# Recognizing a strand edge: a minibinder against a PqqD family chaperone

An exposed β-strand offers hydrogen bonds that almost any extended backbone can satisfy, and water competes for all of them. To recognize one strand in particular, a binder must also fit the nonpolar patches and charged groups around it. That is the problem posed by this target, the HPr-rel-A system PqqD family peptide chaperone from Sphingomonadaceae.

Target sequence: MPGPVYRAEPAAHRRHIALDTLDLIYHRTSGITHVVAEPVPQILAALEQGQADVTEIVRRLAATHELNRGEAEPVIAARLLELEVAGLVARA

Starting minibinder, 79 residues: PSLNIEFIFIFSMYVDEEDEDESAPEMKRVLRKLVRLINKSFDEGKSPEEIAEILREFLKDAAKAGKFNDSGLEELQNQ

The predicted pose of the binder on its target:
């Protein structure tokens, strides 16, 4: 059985500013600002390519980055739960 | 490039532009000013690249003054 499919919020009312070691994500309509660090911007960028489950997100990340190896899927699954609690991703 | 998936930092705050609580922790005040600067820069029509440079300079100055650092971020995350 495939796991949950995630999507990032649409960019219409969101601003994303990449800095050196931090990124800022600002929701103009709600006034909520997120200050995030690696690997959050990269996970969100992977989801901008389209909604995906954990397996596909890991595949997209691995295409452009070298992940610390082993069992990346459980780690990324945990990151997605954290992002969901923060309101940065949602289940499709 | 290598990507550290074991680390997580997410800090979220609501910023009301009329909220001037000067008793708040210094890091929270710095982040509030940062959000106002982002809004101002977008309203002025600046590009994302210009805005990023403005914010980098702001954070560099705040860090130099001791107002933006890992201890402050950790404190906010633990509230």
């Amino acid at each position: 059985m495939p796991g949950p499919v995630y999507r990032a919020e649409p960019a219409a009312h969101r601003r994303h500013i990449a800095l050196d070691t931090l990124d800022l994500i600002y929701h103009r309509t709600s006034g909520i600002t997120h200050v995030v660090a690696e690997p959050v911007p990269q996970i969100l960028a992977a989801l901008e390519q389209g909604q995906a489950d954990v397996t596909e997100i890991v595949r997209r990340l691995a295409a452009t980055h070298e992940l610390n190896r082993g069992e990346a899927e459980p780690v990324i699954a945990a990151r997605l739960l954290e992002l969901e609690v923060a309101g940065l991703v949602a289940r499709a | 490039p290598s990507l550290n998936i074991e680390f997580i930092f997410i800090f979220s705050m609501y910023v009301d532009e009329e909220d001037e609580d000067e008793s708040a922790p210094e890091m929270k005040r710095v982040l509030r000013k940062l959000v106002r600067l982002i809004n101002k820069s977008f309203d002025e029509g600046k590009s994302p690249e210009e805005i990023a440079e403005i914010l980098r300079e702001f954070l560099k100055d705040a860090a130099k003054a001791g107002k933006f650092n890992d201890s402050g971020l950790e404190e906010l995350q633990n509230q």

The binder pairs a short strand with target residues G31 to A37. Its N-terminal loop lies along the target's helices, while its own helices cover the sheet around target I17, L24 and Y26.

All structures here are models, so every effect on binding is a prediction rather than a measurement. Each mutant changes the binder and is compared with the current lead, initially the starting design.

## I5H and V35F

Binder I5, in the N-terminal loop, rests against target A72, V75 and I76, and its backbone hydrogen-bonds to target R79. Binder V35, in the first helix, touches target T33.

The double mutant ranks far lower and is set aside. No reliable bound arrangement emerges. A polar imidazole may suit the aliphatic patch poorly, or phenylalanine may crowd the sheet, but the two effects cannot be separated.

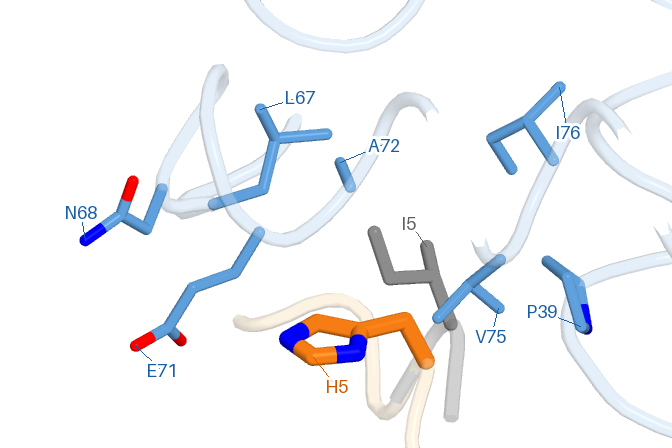
I5H beside target A72, V75 and I76, with the old side chain gray, the new one orange and target residues blue. In every panel, a dashed line is a polar contact in that particular model; the text counts only contacts that most of the models share.

## R56K

In the binder's second helix, R56 forms a salt bridge with target D20 and a hydrogen bond to the backbone of target A18.

Computed binding goes up, and this mutant becomes the current lead. Lysine keeps the salt bridge and lies against target L19 and D20. Elsewhere, binder I38 and N39 reach target R15, while some nonpolar contacts disappear. The benefit may come from this broader resettling.

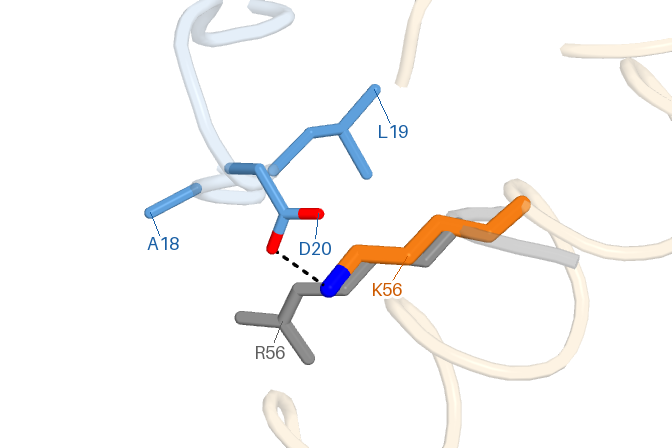
R56K beside target A18, L19 and D20.

## E6R and L59A

Binder E6, in the loop, hydrogen-bonds through its backbone to target R79. Binder L59, in the second helix, only grazes target L19.

The modelled interaction gets much weaker, and neither change is kept. The complex is too uncertain for its contacts to be read. Repulsion between the new arginine and target R79 is plausible, as is loss of the leucine's support within the binder.

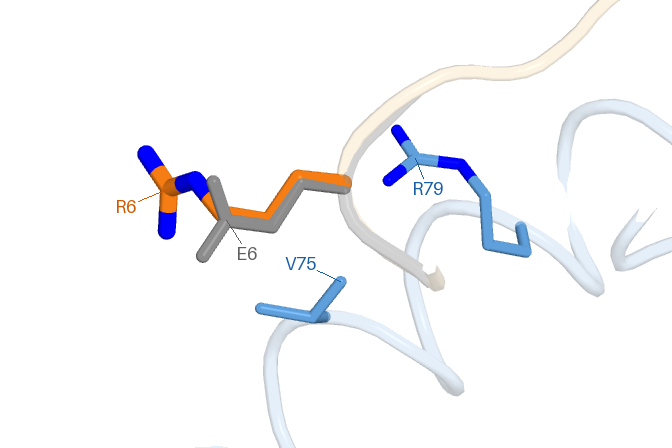
E6R near target V75 and R79.

## I8L

Just ahead of the binder's strand, I8 lies against target V40, R79 and E82. Leucine has the same atoms, with the branch one carbon farther out.

This change is expected to reduce affinity greatly, so isoleucine stays. Leucine retains those neighbors and adds target P39 and L83, while binder Q79 loses its hold on target L22. The local contacts do not explain so large a penalty; β-branching may help shape the loop.

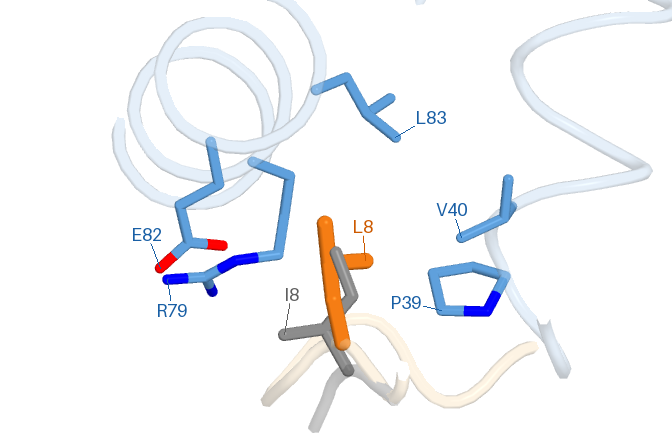
I8L among target P39, V40, R79, E82 and L83.

## P1S and A63R

Binder P1 shares a backbone hydrogen bond with target E66. Binder A63, in the second helix, has no persistent partner on the target.

The mutant scores above the current lead and replaces it. Serine preserves the backbone bond, arginine hydrogen-bonds to target T21, and binder Y14 gains contact with target I32. The arginine's reach offers a reasonable explanation, although a more flexible N-terminus could also contribute.

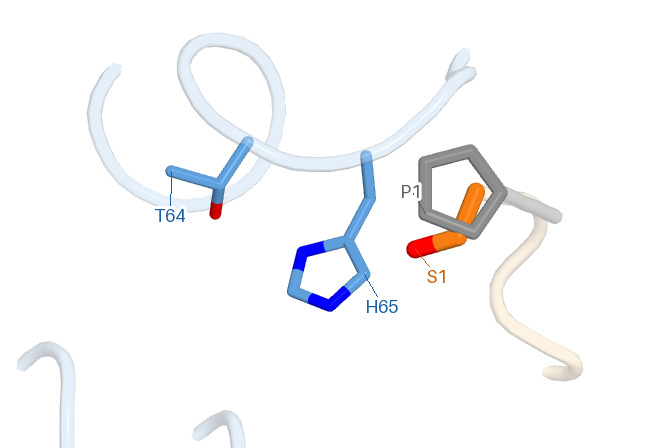
P1S near target T64 and H65.

## I10Y and V35Q

From the binder's strand, I10 points into a hydrophobic cluster of target V36, L83 and A86. Binder V35 sits against target T33.

Computed binding goes down sharply, and the pair is dropped. The model gives no dependable placement of the binder. Both replacements are larger and more polar, so either might cause crowding or bury a group that prefers water.

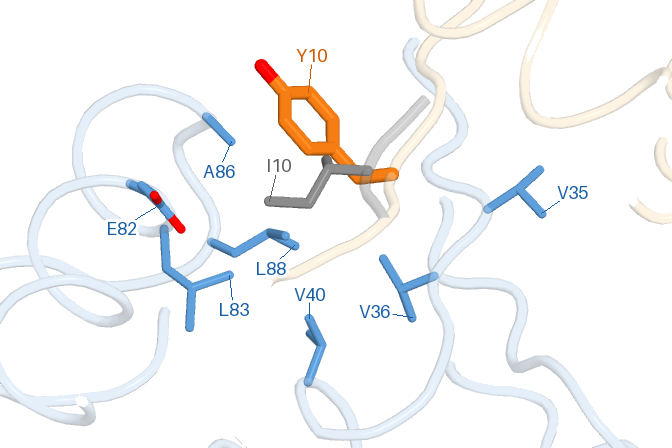
I10Y among target V36, L83, A86 and L88.

## E6Q and M13N

In the current lead, binder E6 touches target V75. Binder M13 belongs to the paired strand and shares a backbone hydrogen bond with target T33.

This mutant ranks lower and is not carried forward. Asparagine maintains the pairing, and the glutamine's backbone bonds to target R79, so the contacts show no obvious defect. Asparagine's modest tendency to form strands may matter, but its effect is not isolated.

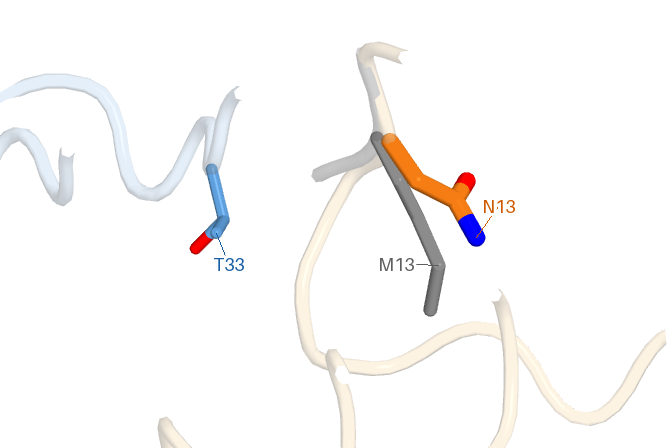
M13N beside target T33.

## M13L

Binder M13, whose backbone pairs with target T33, now changes alone, to another hydrophobic residue.

The leucine mutant scores far below the current lead, and methionine remains. The backbone bond survives, while target I17 trades contact with binder I38 for binder L55. These small shifts leave the outcome unexplained. One possibility, consistent with the asparagine mutant too, is that a flexible, unbranched chain fits best between the binder's strand and helices.

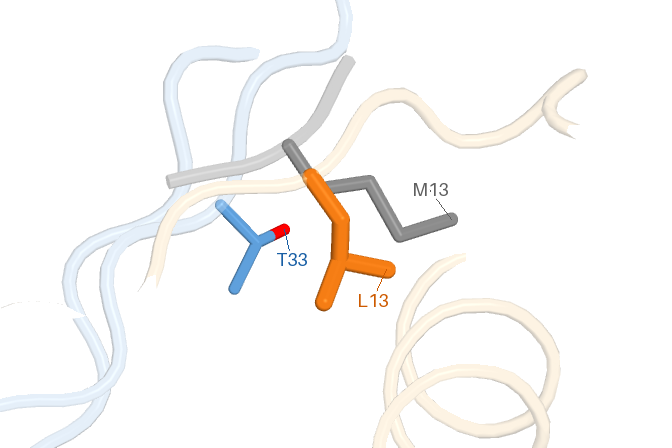
M13L beside target T33.

## F9W

At the entrance to the binder's strand, F9 covers target V35 and V36 and makes a backbone hydrogen bond with target A37.

With tryptophan the modelled interaction gets far weaker, and the change is discarded. The indole still touches both valines, but the backbone bond is gone and binder I10 loses target L83. The larger ring probably displaces this end of the strand.

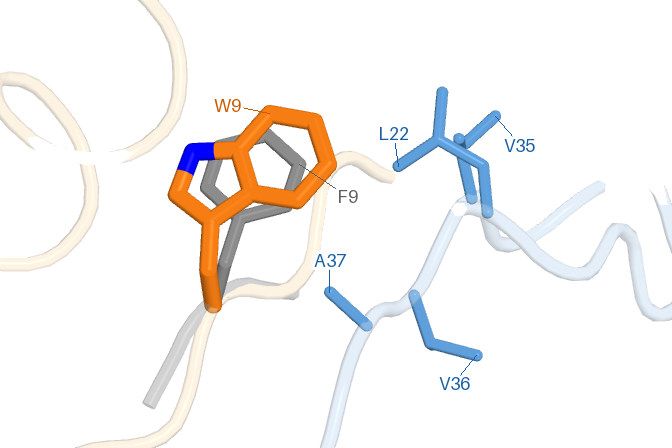
F9W near target L22, V35, V36 and A37.

## I5L and F42I

Binder I5 nestles among target L67, A72, V75 and I76. In the first helix, binder F42 spans target R15, I17 and Y26.

Together the changes are expected to reduce affinity, and the current lead stands. Leucine exchanges target L67 for P39 and keeps the backbone bond to target R79, whereas the new isoleucine reaches only target Y26. Lost aromatic coverage is a likely cost, though the loop change may share responsibility.

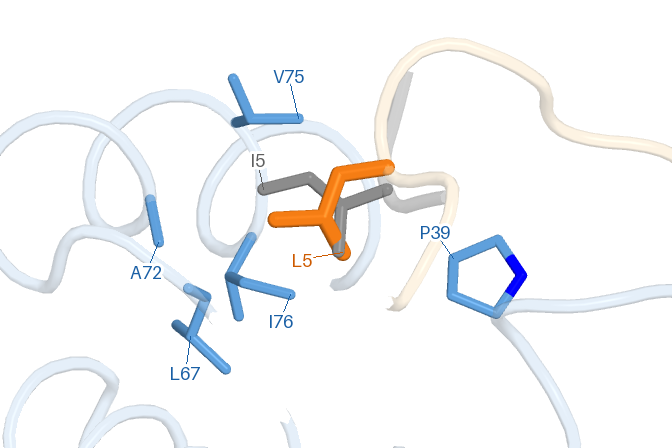
I5L among target P39, L67, A72, V75 and I76.

## K56R

Binder K56 now rests against target L19, without a steady salt bridge. This change restores the starting residue.

The arginine mutant ranks higher and becomes the current lead. Its side chain only brushes target A18 and L19, so the contacts do not account for the gain. Since the opposite swap was favored earlier, any preference may depend on the surrounding sequence or reflect variation between predictions.

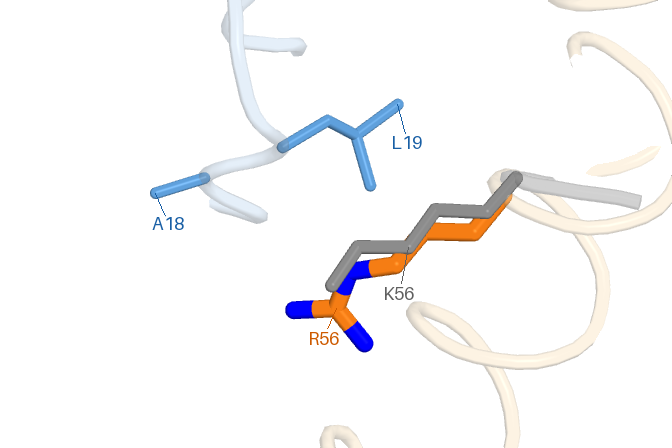
K56R beside target A18 and L19.

## E6S and I38F

Binder E6 makes only glancing contact with target V75 and R79. Binder I38, in the first helix, lies over target I17 and L24.

Computed binding goes up, and both changes pass into the current lead. Phenylalanine keeps the old partners and extends to target R15, Y26 and T33, while serine remains peripheral. Salt bridges also form from binder D43 to target R15 and from binder R56 to target D20. A broad ring plausibly fills the space above the sheet better, but no mutant separates it from the serine.

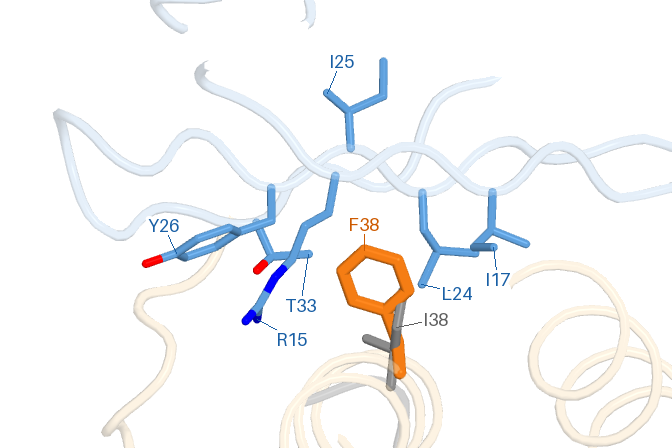
I38F against target R15, I17, L24, Y26 and T33.

## N39Y

Binder N39, next along the first helix, forms a hydrogen bond with target T33.

The mutant ranks about level with the current lead, which is retained. Tyrosine also bonds to target T33 and adds contact with target Y26, but binder F9 withdraws from target V35 and V36. Gains in one region may be offset by losses in another.

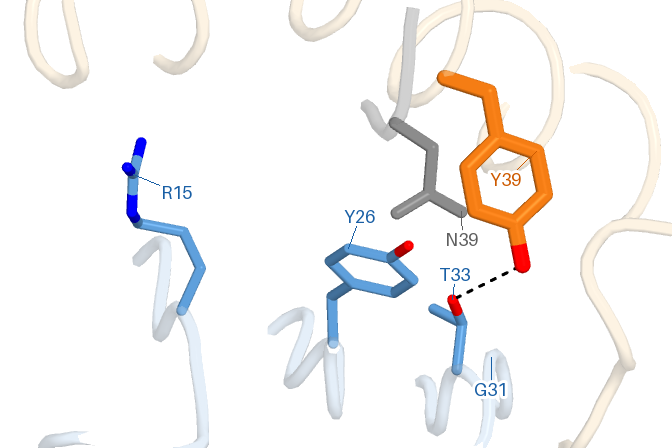
N39Y near target R15, Y26, G31 and T33.

## S2K and V15A

Binder S2 sits at the fringe of target E38 and E66. Just past the strand, binder V15 touches target Y26 and shares a backbone hydrogen bond with target G31.

Predicted affinity is essentially unchanged, and neither change is adopted. Lysine forms no steady salt bridge with either glutamate. Alanine gives up the tyrosine contact but keeps the backbone bond, suggesting that these side chains contribute little, unless their effects cancel.

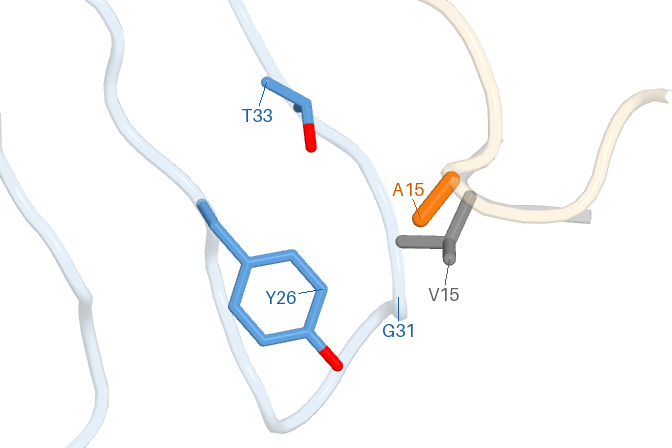
V15A near target Y26, G31 and T33.

## N39Q

This change lengthens binder N39, the hydrogen-bond partner of target T33, by one methylene group.

Computed binding holds roughly steady, so asparagine stays. Glutamine bonds to target R15 instead, and binder L55 loses contact with target I17. As with tyrosine, the position seems to accept a different side chain that can still find a polar partner.

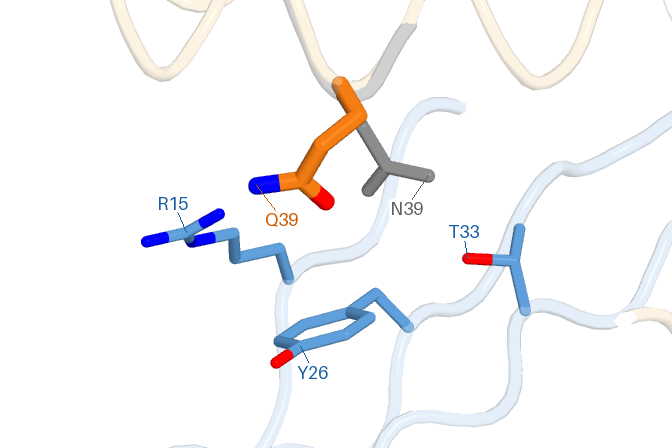
N39Q near target R15, Y26 and T33.

## R56K alongside S6 and F38

Binder R56 forms a salt bridge with target D20 in the current lead, giving the lysine substitution a new setting.

The two versions score about the same, and arginine is retained. Lysine preserves the bridge and touches target L19, while binder L55 slips from target I17. Across the swaps at this position, neither cation has a consistent advantage.

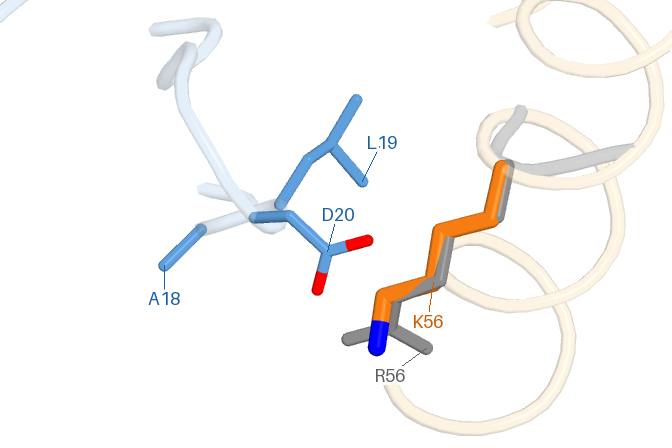
R56K with target A18, L19 and D20.

## N4Y

In the N-terminal loop, binder N4 uses its backbone to hydrogen-bond with target E38.

Tyrosine is expected to reduce affinity substantially and is not kept. It preserves that bond and leans on the glutamate, yet binder I5 loses target L67 and I76, and binder F9 loses target V35. Asparagine readily adopts turn conformations, so it may position its hydrophobic neighbors in a way tyrosine cannot.

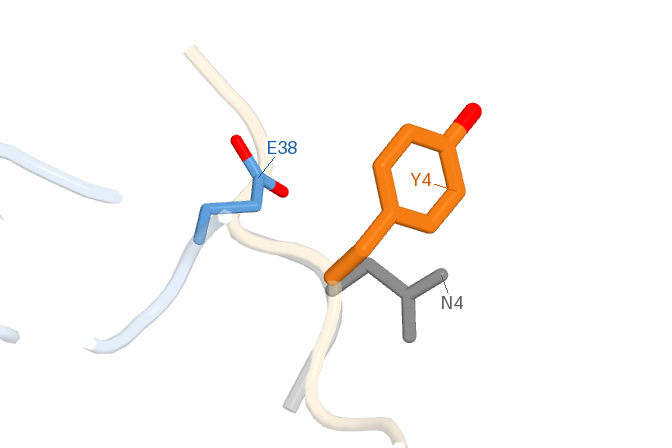
N4Y beside target E38.

## N4Y and A52L

The same replacement of binder N4, the backbone partner of target E38, is combined with a change in the second helix. There, binder A52 lies just within reach of target I17 and L19.

This mutant ranks far lower, leaving the current lead in place. Leucine settles against target L19, but tyrosine has no lasting target contact, and binder F68 and D70 lose packing against target L22 and T21, respectively. N4Y could account for the decline, given its effect alone; the leucine evidently does not rescue it.

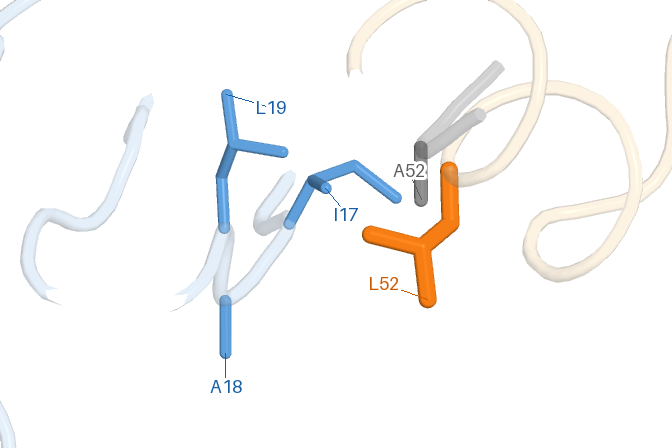
A52L near target I17, A18 and L19.

## The final design

The best design overall is the lead established by E6S and I38F. It ranks far higher than the start and differs from it by P1S, E6S, I38F and A63R, with position 56 back at arginine.

Final sequence: SSLNISFIFIFSMYVDEEDEDESAPEMKRVLRKLVRLFNKSFDEGKSPEEIAEILREFLKDARKAGKFNDSGLEELQNQ

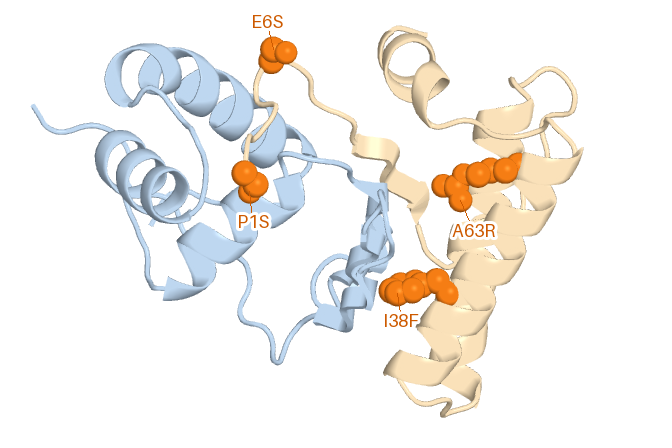
The final complex, with the target pale blue, the binder pale orange and side chains that differ from the start as orange spheres.

## What this target wants from a binder

The predictions favor a paired strand with closely fitted hydrophobic groups on both sides. The backbones of binder F9, F11, M13 and V15 bond to target A37, V35, T33 and G31. Toward the target's helices, the favored designs place aliphatic side chains at binder L3, I5, I8 and I10. Over the sheet they place aromatic rings at binder 38 and 42, although the evidence for positions 5, 10, 38 and 42 comes from paired changes.

The polar rim appears more permissive. Either arginine or lysine at binder 56 can meet target D20, and asparagine, glutamine and tyrosine serve similarly at binder 39. Binder S1, S6 and R63 accompany predicted gains, but none is tested alone, and the last has no steady target contact in the final model.

The predictions argue against bulky polar groups in the aliphatic patches, and against assuming that similar residues are interchangeable near the strand. Single changes in the binder strongly favor isoleucine over leucine at 8, phenylalanine over tryptophan at 9, methionine over leucine at 13 and asparagine over tyrosine at 4. Preserving the shape of this loop and strand appears to matter more than adding contacts to them.